The starting design is a nanobody against a DUF4160 domain-containing protein from Chloroflexota. It lies across a target helix with CDR2, rests framework residues on a nearby loop, and runs CDR3 along a strand.

Target sequence: MSPTVLNRREHGFDVRIYTKDHAPAHVHVFNGDNEAKVSLDPIAVIDNWGFSNRDIKNILELILKYQARLLQVWDTYHPIRQEGDEDDSSE

Starting nanobody: QVQLVESGGGLVQAGGSLRLSCAASGFTGPIIFAHWYRQAPGKEREWVAAIFIADSSTHYADSVKGRFTISRDNAKNTVYLQMNSLKPEDTAVYYCNVLVSSGSRSQPSYWGQGTQVTVSA

Computed backbone of the complex, before any changes:
């Protein structure tokens, strides 16, 4: 449902993309009790719950490295179509 | 008021060089992260290069590695993109974006107006 795209064991942070989130494209980043929301275009910190400045730099470096893959995953979950998915369309 | 002004764009032949500048003013806090994006006609905007201000570490998109260099001048509050060995594929409007330290949990970002780079074959 909200798959981990980059896992903490390999990358030091869990990076998740939620299917129910709305534009602009962003990810949720977790480690322990800490969470950040990071946009993908531009790459920026939308909100930060508990990460230090050093953690935020490491997170931004990770997102820079994988930005294209993260955007592709975002687009898979949020395709550009007519407004509203079929369940939410004007039908 | 916050302003970012890009400059240094223009027309250049393939193999040539340009240096873009992004001059920042009016910020109430320090710039912590600066990056360049570009958008060619009919294409989506793409990230090009980034610099972290505190330690000057740099990162580049694969398409520009070895050809572009991002740098900064703290005294002038200005970020540069040196573009060498330019190719027609580098033709785009180039935008700078900066993240600024604030007293909140977010780091607001700001865009410039863009500067056109055209590389002729």
């Amino acid at each position: 449902m909200s798959p981990t795209v980059l896992n903490r064991r390999e990358h030091g942070f869990d990076v998740r993309i939620y299917t129910k989130d709305h534009a602009p494209a962003h990810v949720h980043v977790f480690n322990g009790d800490n969470e950040a929301k990071v946009s993908l275009d531009p790459i920026a910190v939308i909100d930060n719950w508990g990460f230090s400045n050093r953690d935020i730099k490491n997170i931004l470096e990770l997102i820079l490295k994988y930005q294209a893959r993260l955007l592709q995953v975002w687009d898979t979950y949020h395709p550009i179509r007519q407004e509203g998915d079929e369940d939410d369309s004007s039908e | 008021q916050v302003q970012l002004v890009e400059s240094g764009g223009g027309l250049v032949q393939a193999g040539g060089s340009l240096r873009l500048s992004c001059a920042a003013s009016g910020f109430t806090g320090p710039i912590i992260f600066a990056h360049w994006y570009r958008q060619a006609p009919g294409k989506e905007r793409e990230w090009v290069a980034a610099i972290f201000i505190a330690d000057s570490s740099t990162h580049y998109a694969d398409s520009v590695k070895g050809r572009f260099t991002i740098s900064r001048d703290n005294a002038k509050n200005t970020v540069y993109l040196q573009m060498n060995s330019l190719k027609p594929e580098d033709t785009a409007v180039y935008y700078c974006n900066v993240l600024v330290s604030s007293g909140s949990r977010s780091q607001p970002s700001y865009w410039g107006q863009g500067t056109q780079v055209t590389v002729s074959a």

Residues are numbered sequentially along each chain, without an antibody scheme. All structures and binding effects here are computed estimates that only experiment could confirm.

On the helix, the binder's F33, W47, A50, F52 and H59 gather around target L64, while its D55 pairs with target K57. The binder's H35, Y37, R45, N97 and W111 cover the target loop from D41 to I43, and its L99, R105 and Q107 follow the strand beyond. Substitutions always refer to the binder.

The first mutant is H59T/R105K/Q107V. H59 lies against target E61 and L64, R105 forms a salt bridge with target D47, and Q107 makes a backbone hydrogen bond to target V45. In the model, the combination appears to impair binding. No reliable pose emerges, so the loss cannot be traced to one position.

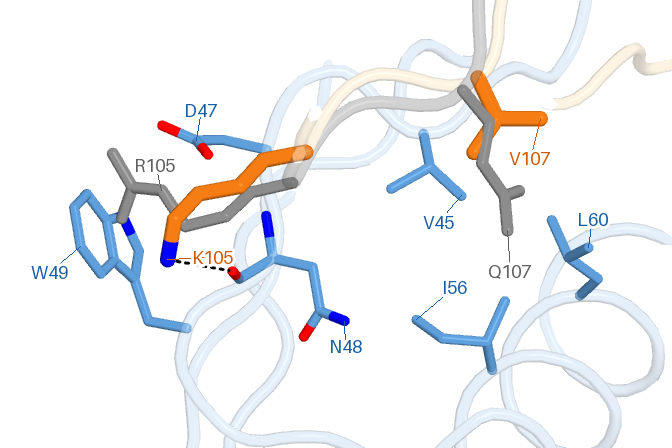
R105K and Q107V near target V45, D47 and W49, with old side chains gray, new ones orange and target residues blue. Here and below, any dashes link polar atoms that lie close in one sampled model; the text goes by what most predictions agree on, which may be fewer bonds.

F52L/L99V/R105G/Q107Y alters the same strand contacts, along with L99, which touches target A44, and F52, which spans target K57, L60, E61 and L64. The predicted hold on the target is much looser than the starting design's. The placement is uncertain, though leucine plausibly covers less of the helix than a flat aromatic ring does.

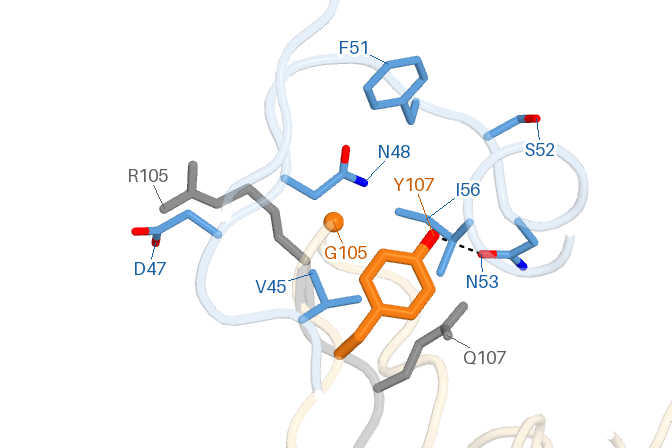
Q107Y and R105G beside target V45, D47, N48 and N53.

F33V shortens a CDR1 side chain that rests on target L64. Swapped into the starting design, it impairs predicted binding. V33 makes no lasting contact, and the binder's H35 also loses target I43, suggesting that in this setting the ring helps seat its neighbor.

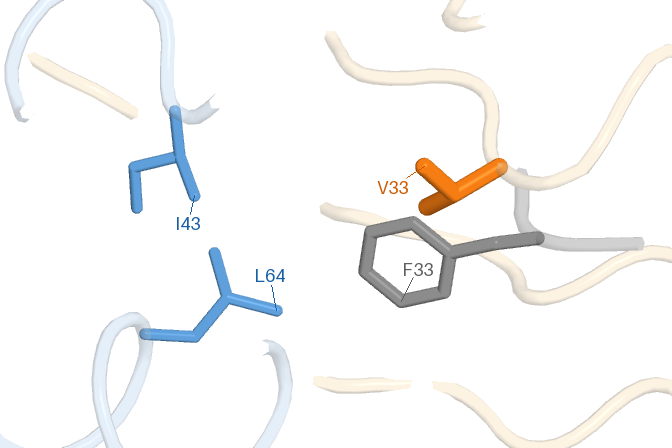
F33V with target I43 and L64.

A50F/L99I/S106E/S109L changes A50, against target L64, and L99, against target A44, plus serines that graze the target's strand and loop. In silico, this should lower affinity sharply. The complex is too uncertain to read, but a phenylalanine may not fit where alanine already reaches the helix.

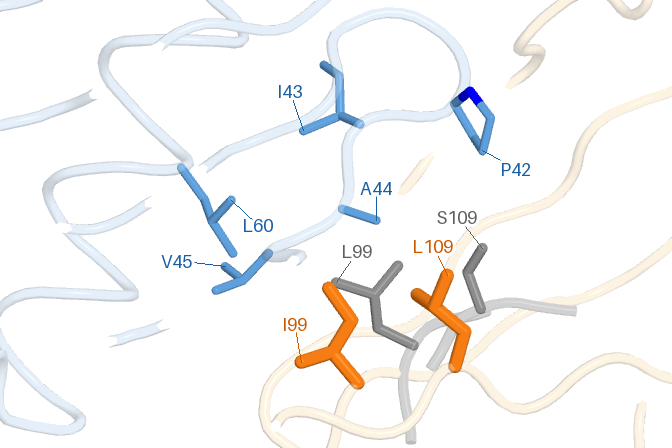
L99I and S109L near target P42, I43, A44 and V45.

F52T/D55K/S57N/Q107L replaces the ring on the helix, the aspartate paired with target K57, a serine brushing target E61, and the glutamine on target V45. This mutant is predicted to be a far weaker binder. It has no dependable pose; lost hydrophobic cover and a lysine facing target K57 are both plausible causes.

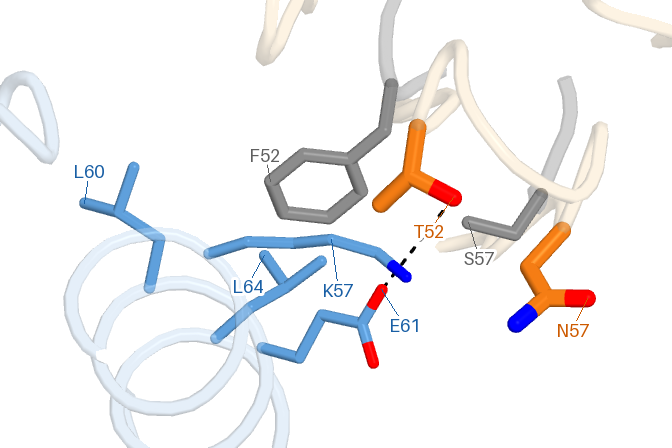
F52T and S57N facing target K57, L60, E61 and L64.

R105A removes an arginine that pairs with target D47, lies on target W49 and bonds through its backbone to target N48. The substitution is expected to leave affinity about intact. A105 touches only target N48, so the salt bridge seems to contribute little, as is common when water competes for exposed charges.

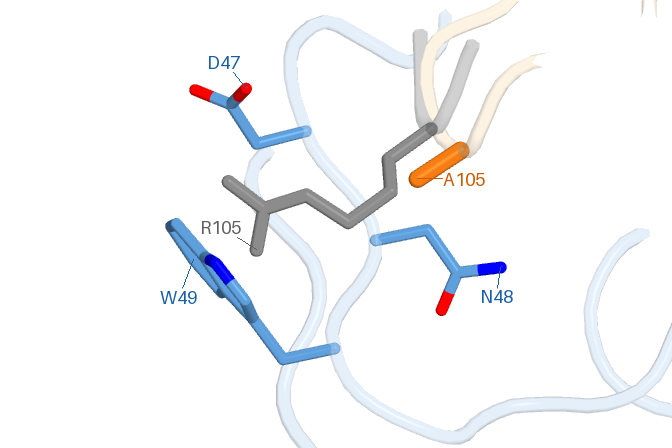
R105A beside target D47, N48 and W49.

L99P/R105G/Q107Y changes the CDR3 residues on target A44, D47 and V45, respectively. It appears to have little effect on computed binding. P99 keeps target A44, G105 only skims the strand, and Y107 finds no stable partner. The binder's F33 gains target I43 and L60, which may offset those losses.

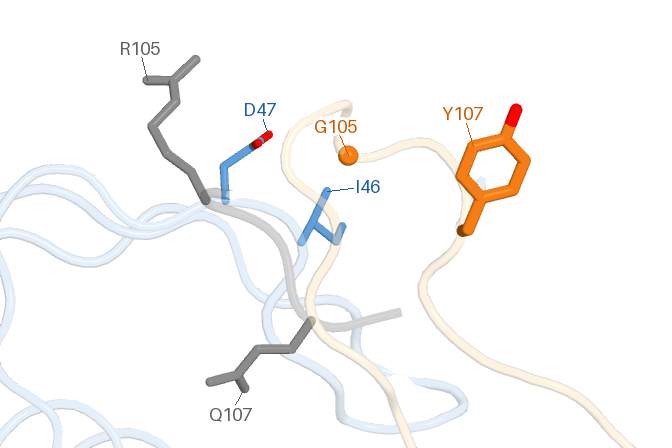
R105G and Q107Y near target I46 and D47, with the old binder laid onto the new pose.

F33Y/F52N/R105G/Q107R changes the phenylalanines on target L64 together with the strand contacts at 105 and 107. The modelled hold becomes far looser. No pose can be trusted, but a small polar asparagine is probably a poor cover for the helix's leucines.

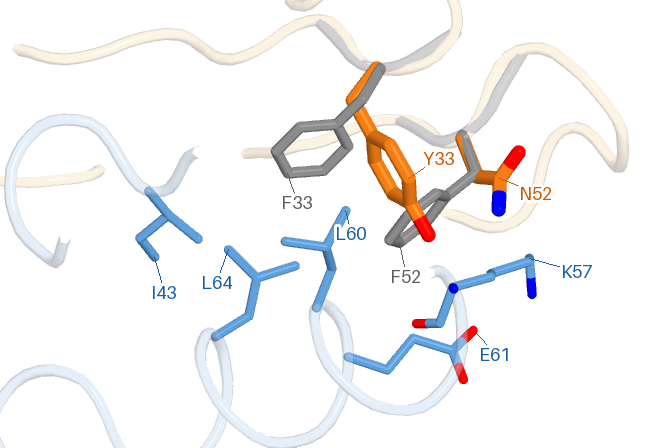
F33Y and F52N near target I43, L60 and L64, with the mutant laid onto the earlier design's pose.

F52W enlarges the ring that lies across the target helix from K57 to L64. Placed in the starting design, it severely impairs predicted binding and leaves no convincing pose. This substitution stands alone, so aromatic character is evidently not enough at 52, and the site probably selects for size and shape too.

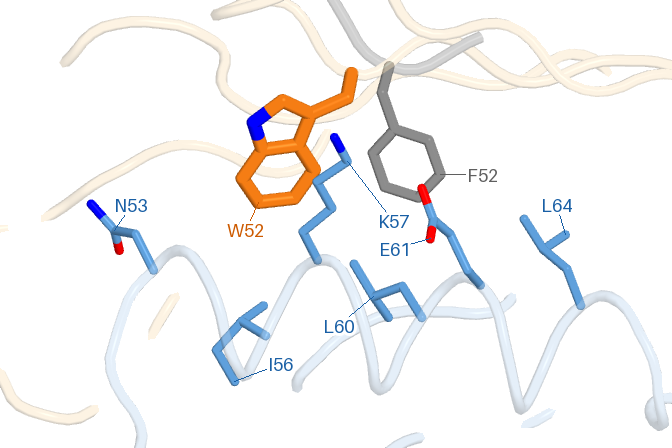
F52W against target K57, L60, E61 and L64.

A34M/F52N/R105G/Q107R combines a change at A34, which has no regular target contact, with changes to the ring on the helix and the residues on target D47 and V45. By calculation, affinity should fall steeply. The pose is again unresolved. With F33 retained this time, suspicion falls on the shared substitutions, particularly F52N.

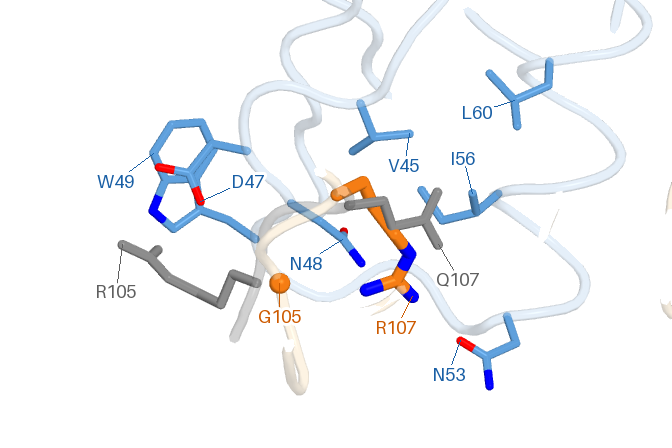
Q107R and R105G near target V45, D47 and N48, with the mutant laid onto the earlier design's pose.

D55S/R105L/S106P removes the salt bridges to target K57 and D47 and replaces a serine that grazes target V45 and I46. Relative to the start, it is a weaker binder in the model. S55 hardly reaches target K57, while L105 touches target N48 and P106 rests on target I46. Since R105A is tolerated, the lost charge at 55 is a reasonable suspect, though proline could also strain CDR3.

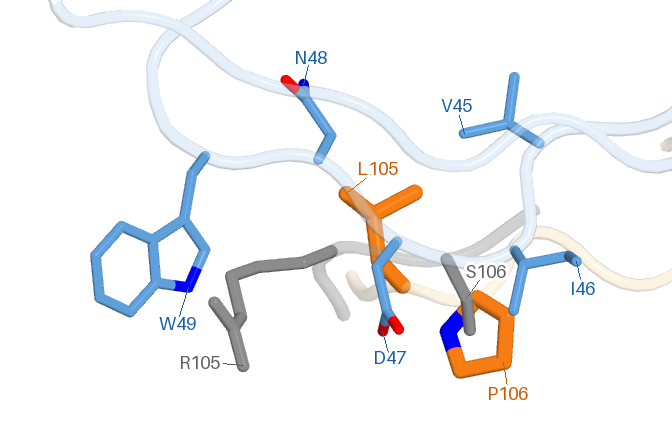
R105L and S106P along the target from V45 to W49.

D55E/N97D/L99E/R105K alters the partners of target K57, P42, A44 and D47, respectively. It is expected to lower affinity greatly. The model gives no clear arrangement, but carboxylates at 97 and 99 would face nonpolar residues on an already acidic stretch of the target, which is likely costly.

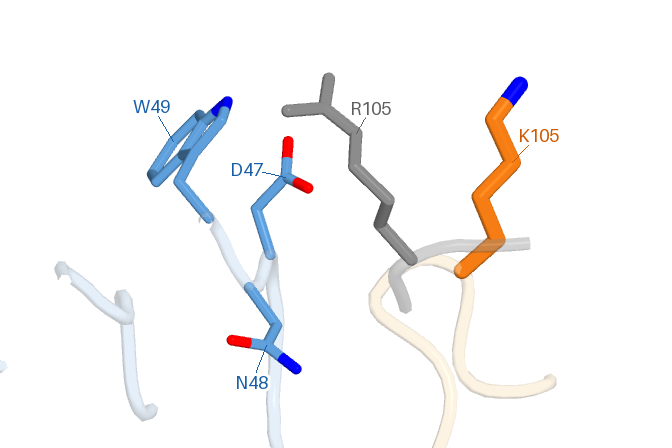
R105K near target D47, N48 and W49, with the mutant laid onto the earlier design's pose.

F33Y/F52Q/R105G/Q107R revisits the rings on target L64 and the strand contacts, now with glutamine at 52. It appears to damage predicted binding badly, and its position on the target is undetermined. The longer amide seems no better a stand-in for phenylalanine than asparagine, although the other substitutions cloud the comparison.

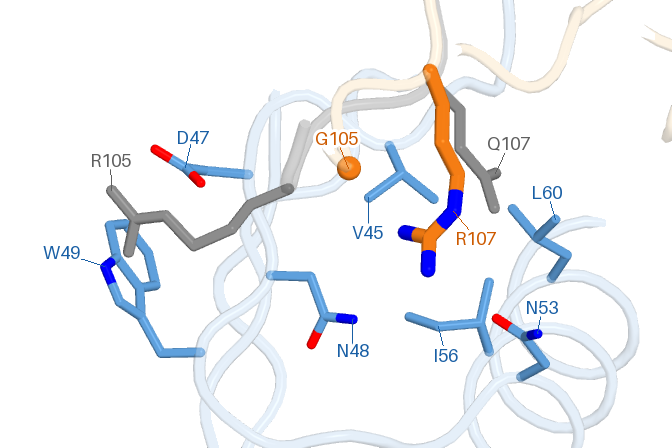
Q107R and R105G near target V45, D47 and N53, with the mutant laid onto the earlier design's pose.

G29F/R105G/Q107Y changes a CDR1 glycine with no steady target contact, plus the residues on target D47 and V45. It leaves the predicted hold tighter, and this becomes the best design so far. Y107 now lies against target V45, N48 and I56 and hydrogen-bonds to target N53, linking strand and helix. G105 just brushes target N48, and F29 stays off the interface. The tyrosine's ring and hydroxyl suit this mixed surface, but the same CDR3 pair gives no gain alongside L99P or F52L/L99V, so context seems to matter.

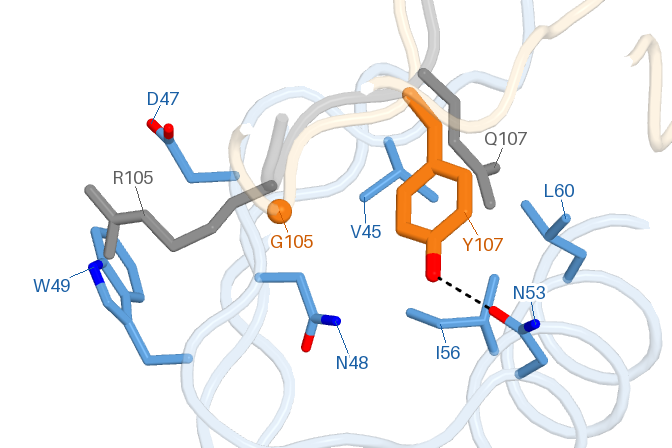
Q107Y and R105G among target V45, N48, N53 and I56.

F52L/D55S/S106Y, built on that new design, changes the ring on the helix, the partner of target K57, and a serine now clear of the target. Swapped in, it strongly impairs computed binding. L52 keeps target L60, E61 and L64 but loses K57, S55 only grazes target E61, and Y106 finds no partner. Abandoning target K57 from both positions probably accounts for much of the loss.

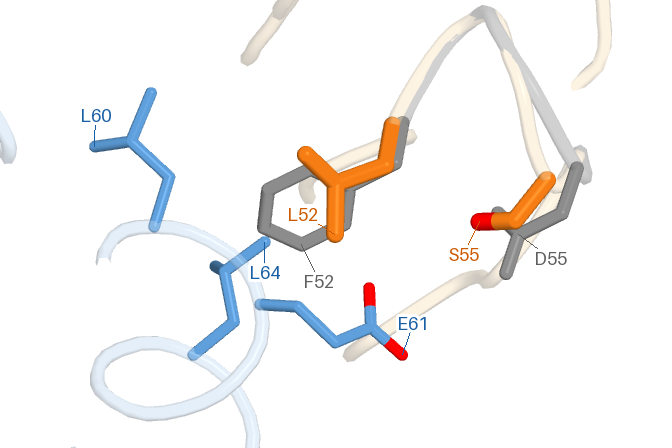
F52L and D55S near target L60, E61 and L64, with the old binder laid onto the new pose.

I53V trims a CDR2 residue that makes no consistent contact with the target. In silico, it should raise affinity, and it is carried forward. V53 has no target partner either, so contacts do not explain the gain; an indirect effect on neighboring F52 is possible.

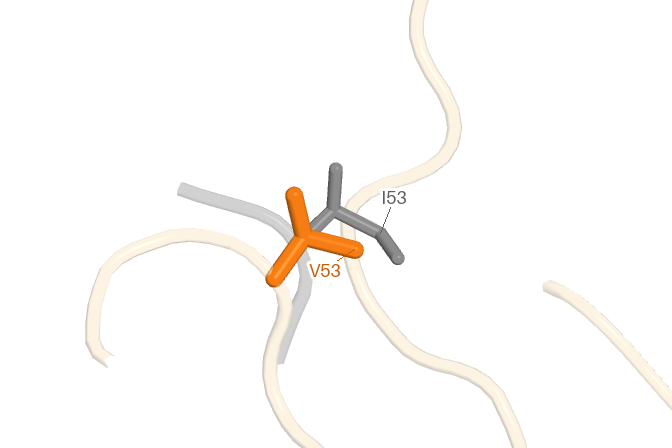
I53V, with no target residue close enough to be drawn.

D55G removes a carboxylate that pairs with target K57 but also sits near the like charge of target E61. Compared with the best design so far, this mutant is predicted to bind more weakly. G55 loses touch with the target, the binder's S57 gains a hydrogen bond to target E61, and its Y107 slips off target N48. The salt bridge seems worth more than the nearby repulsion costs, though glycine may also loosen the loop.

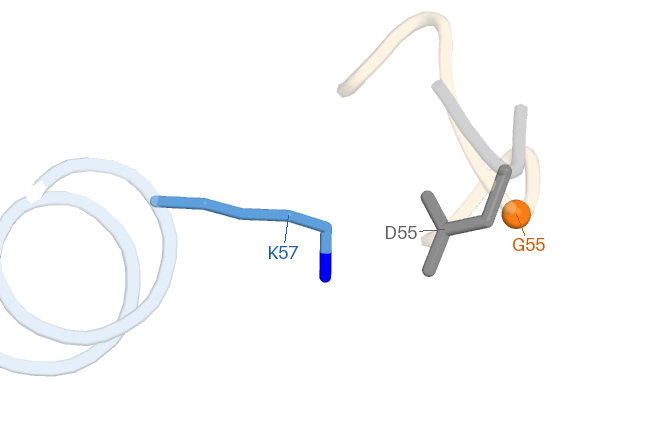
D55G beside target K57.

H35W/L99M/Y107L replaces the histidine on target I43, the leucine on target A44, and the tyrosine linking strand and helix. It is expected to reduce affinity substantially. W35 reaches target L64 and M99 reaches target L60, but the binder's F33, A50 and F52 all lose target L64. L107 keeps only target V45, with a backbone hydrogen bond. The bulky tryptophan may displace its neighbors, while leucine lacks the tyrosine's reach and hydroxyl.

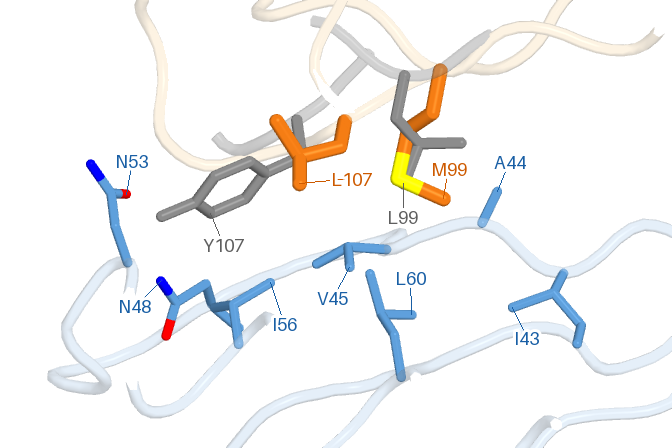
Y107L and L99M near target A44, V45, N53 and L60.

I32L/F33V/S56G/S101I changes F33, now on target L60 and L64, and S101, which skims target N53, plus I32 and S56, which have no settled contacts. It appears to improve modelled binding and is kept. L32, V33 and I101 touch the helix only lightly, and G56 stays clear. The binder's H35 gains target L64, its W47 gains target I43, and its R45 bonds to the backbone of target D41, while L99 loses target A44 and Y107 loses target N48. The framework may be settling closer. F33V alone is unfavorable in the starting design, so its effect seems to depend on its surroundings, and no single substitution can take the credit.

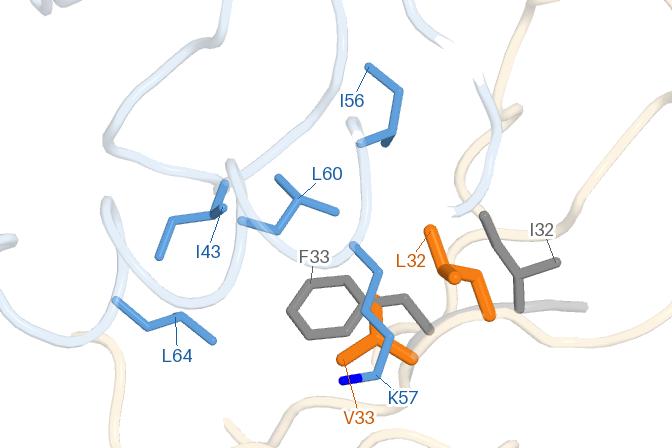
F33V and I32L near target I43, I56, L60 and L64.

The best design overall carries G29F/I32L/F33V/I53V/S56G/S101I/R105G/Q107Y. It is predicted to bind far better than the start, with a confidently modelled interface.

Final nanobody: QVQLVESGGGLVQAGGSLRLSCAASGFTFPILVAHWYRQAPGKEREWVAAIFVADGSTHYADSVKGRFTISRDNAKNTVYLQMNSLKPEDTAVYYCNVLVISGSGSYPSYWGQGTQVTVSA

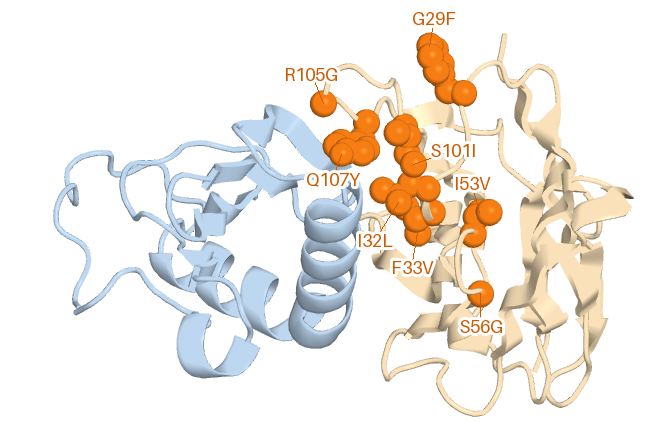
The whole final complex, with the target pale blue, the binder pale orange and side chains that differ from the start as orange spheres.

The predictions favor a binder that closely covers the target helix around L60 and L64. Phenylalanine at binder position 52 is central: every mutant that replaces it fares much worse, including tryptophan alone. The binder's H35, W47, A50 and H59 complete the enclosure of target L64, and mutants with added bulk at 35 or 50 do poorly, though always alongside other changes. Aspartate at 55 is favored opposite target K57, with the binder's S57 and H59 hydrogen-bonding to target E61.

On the target loop from D41 to I43, the binder's Y37, R45 and W111 persist, though none is tested by substitution. In CDR3, the best designs use tyrosine at 107 to join target V45 to N53 and I56, while 105 can be small and uncharged. The computed results argue against resizing F52, removing the charge at 55 and, more tentatively, placing acids at 97 and 99. Positions 33 and 107 are best judged in combination, since their predicted effects appear to shift with the rest of the binder.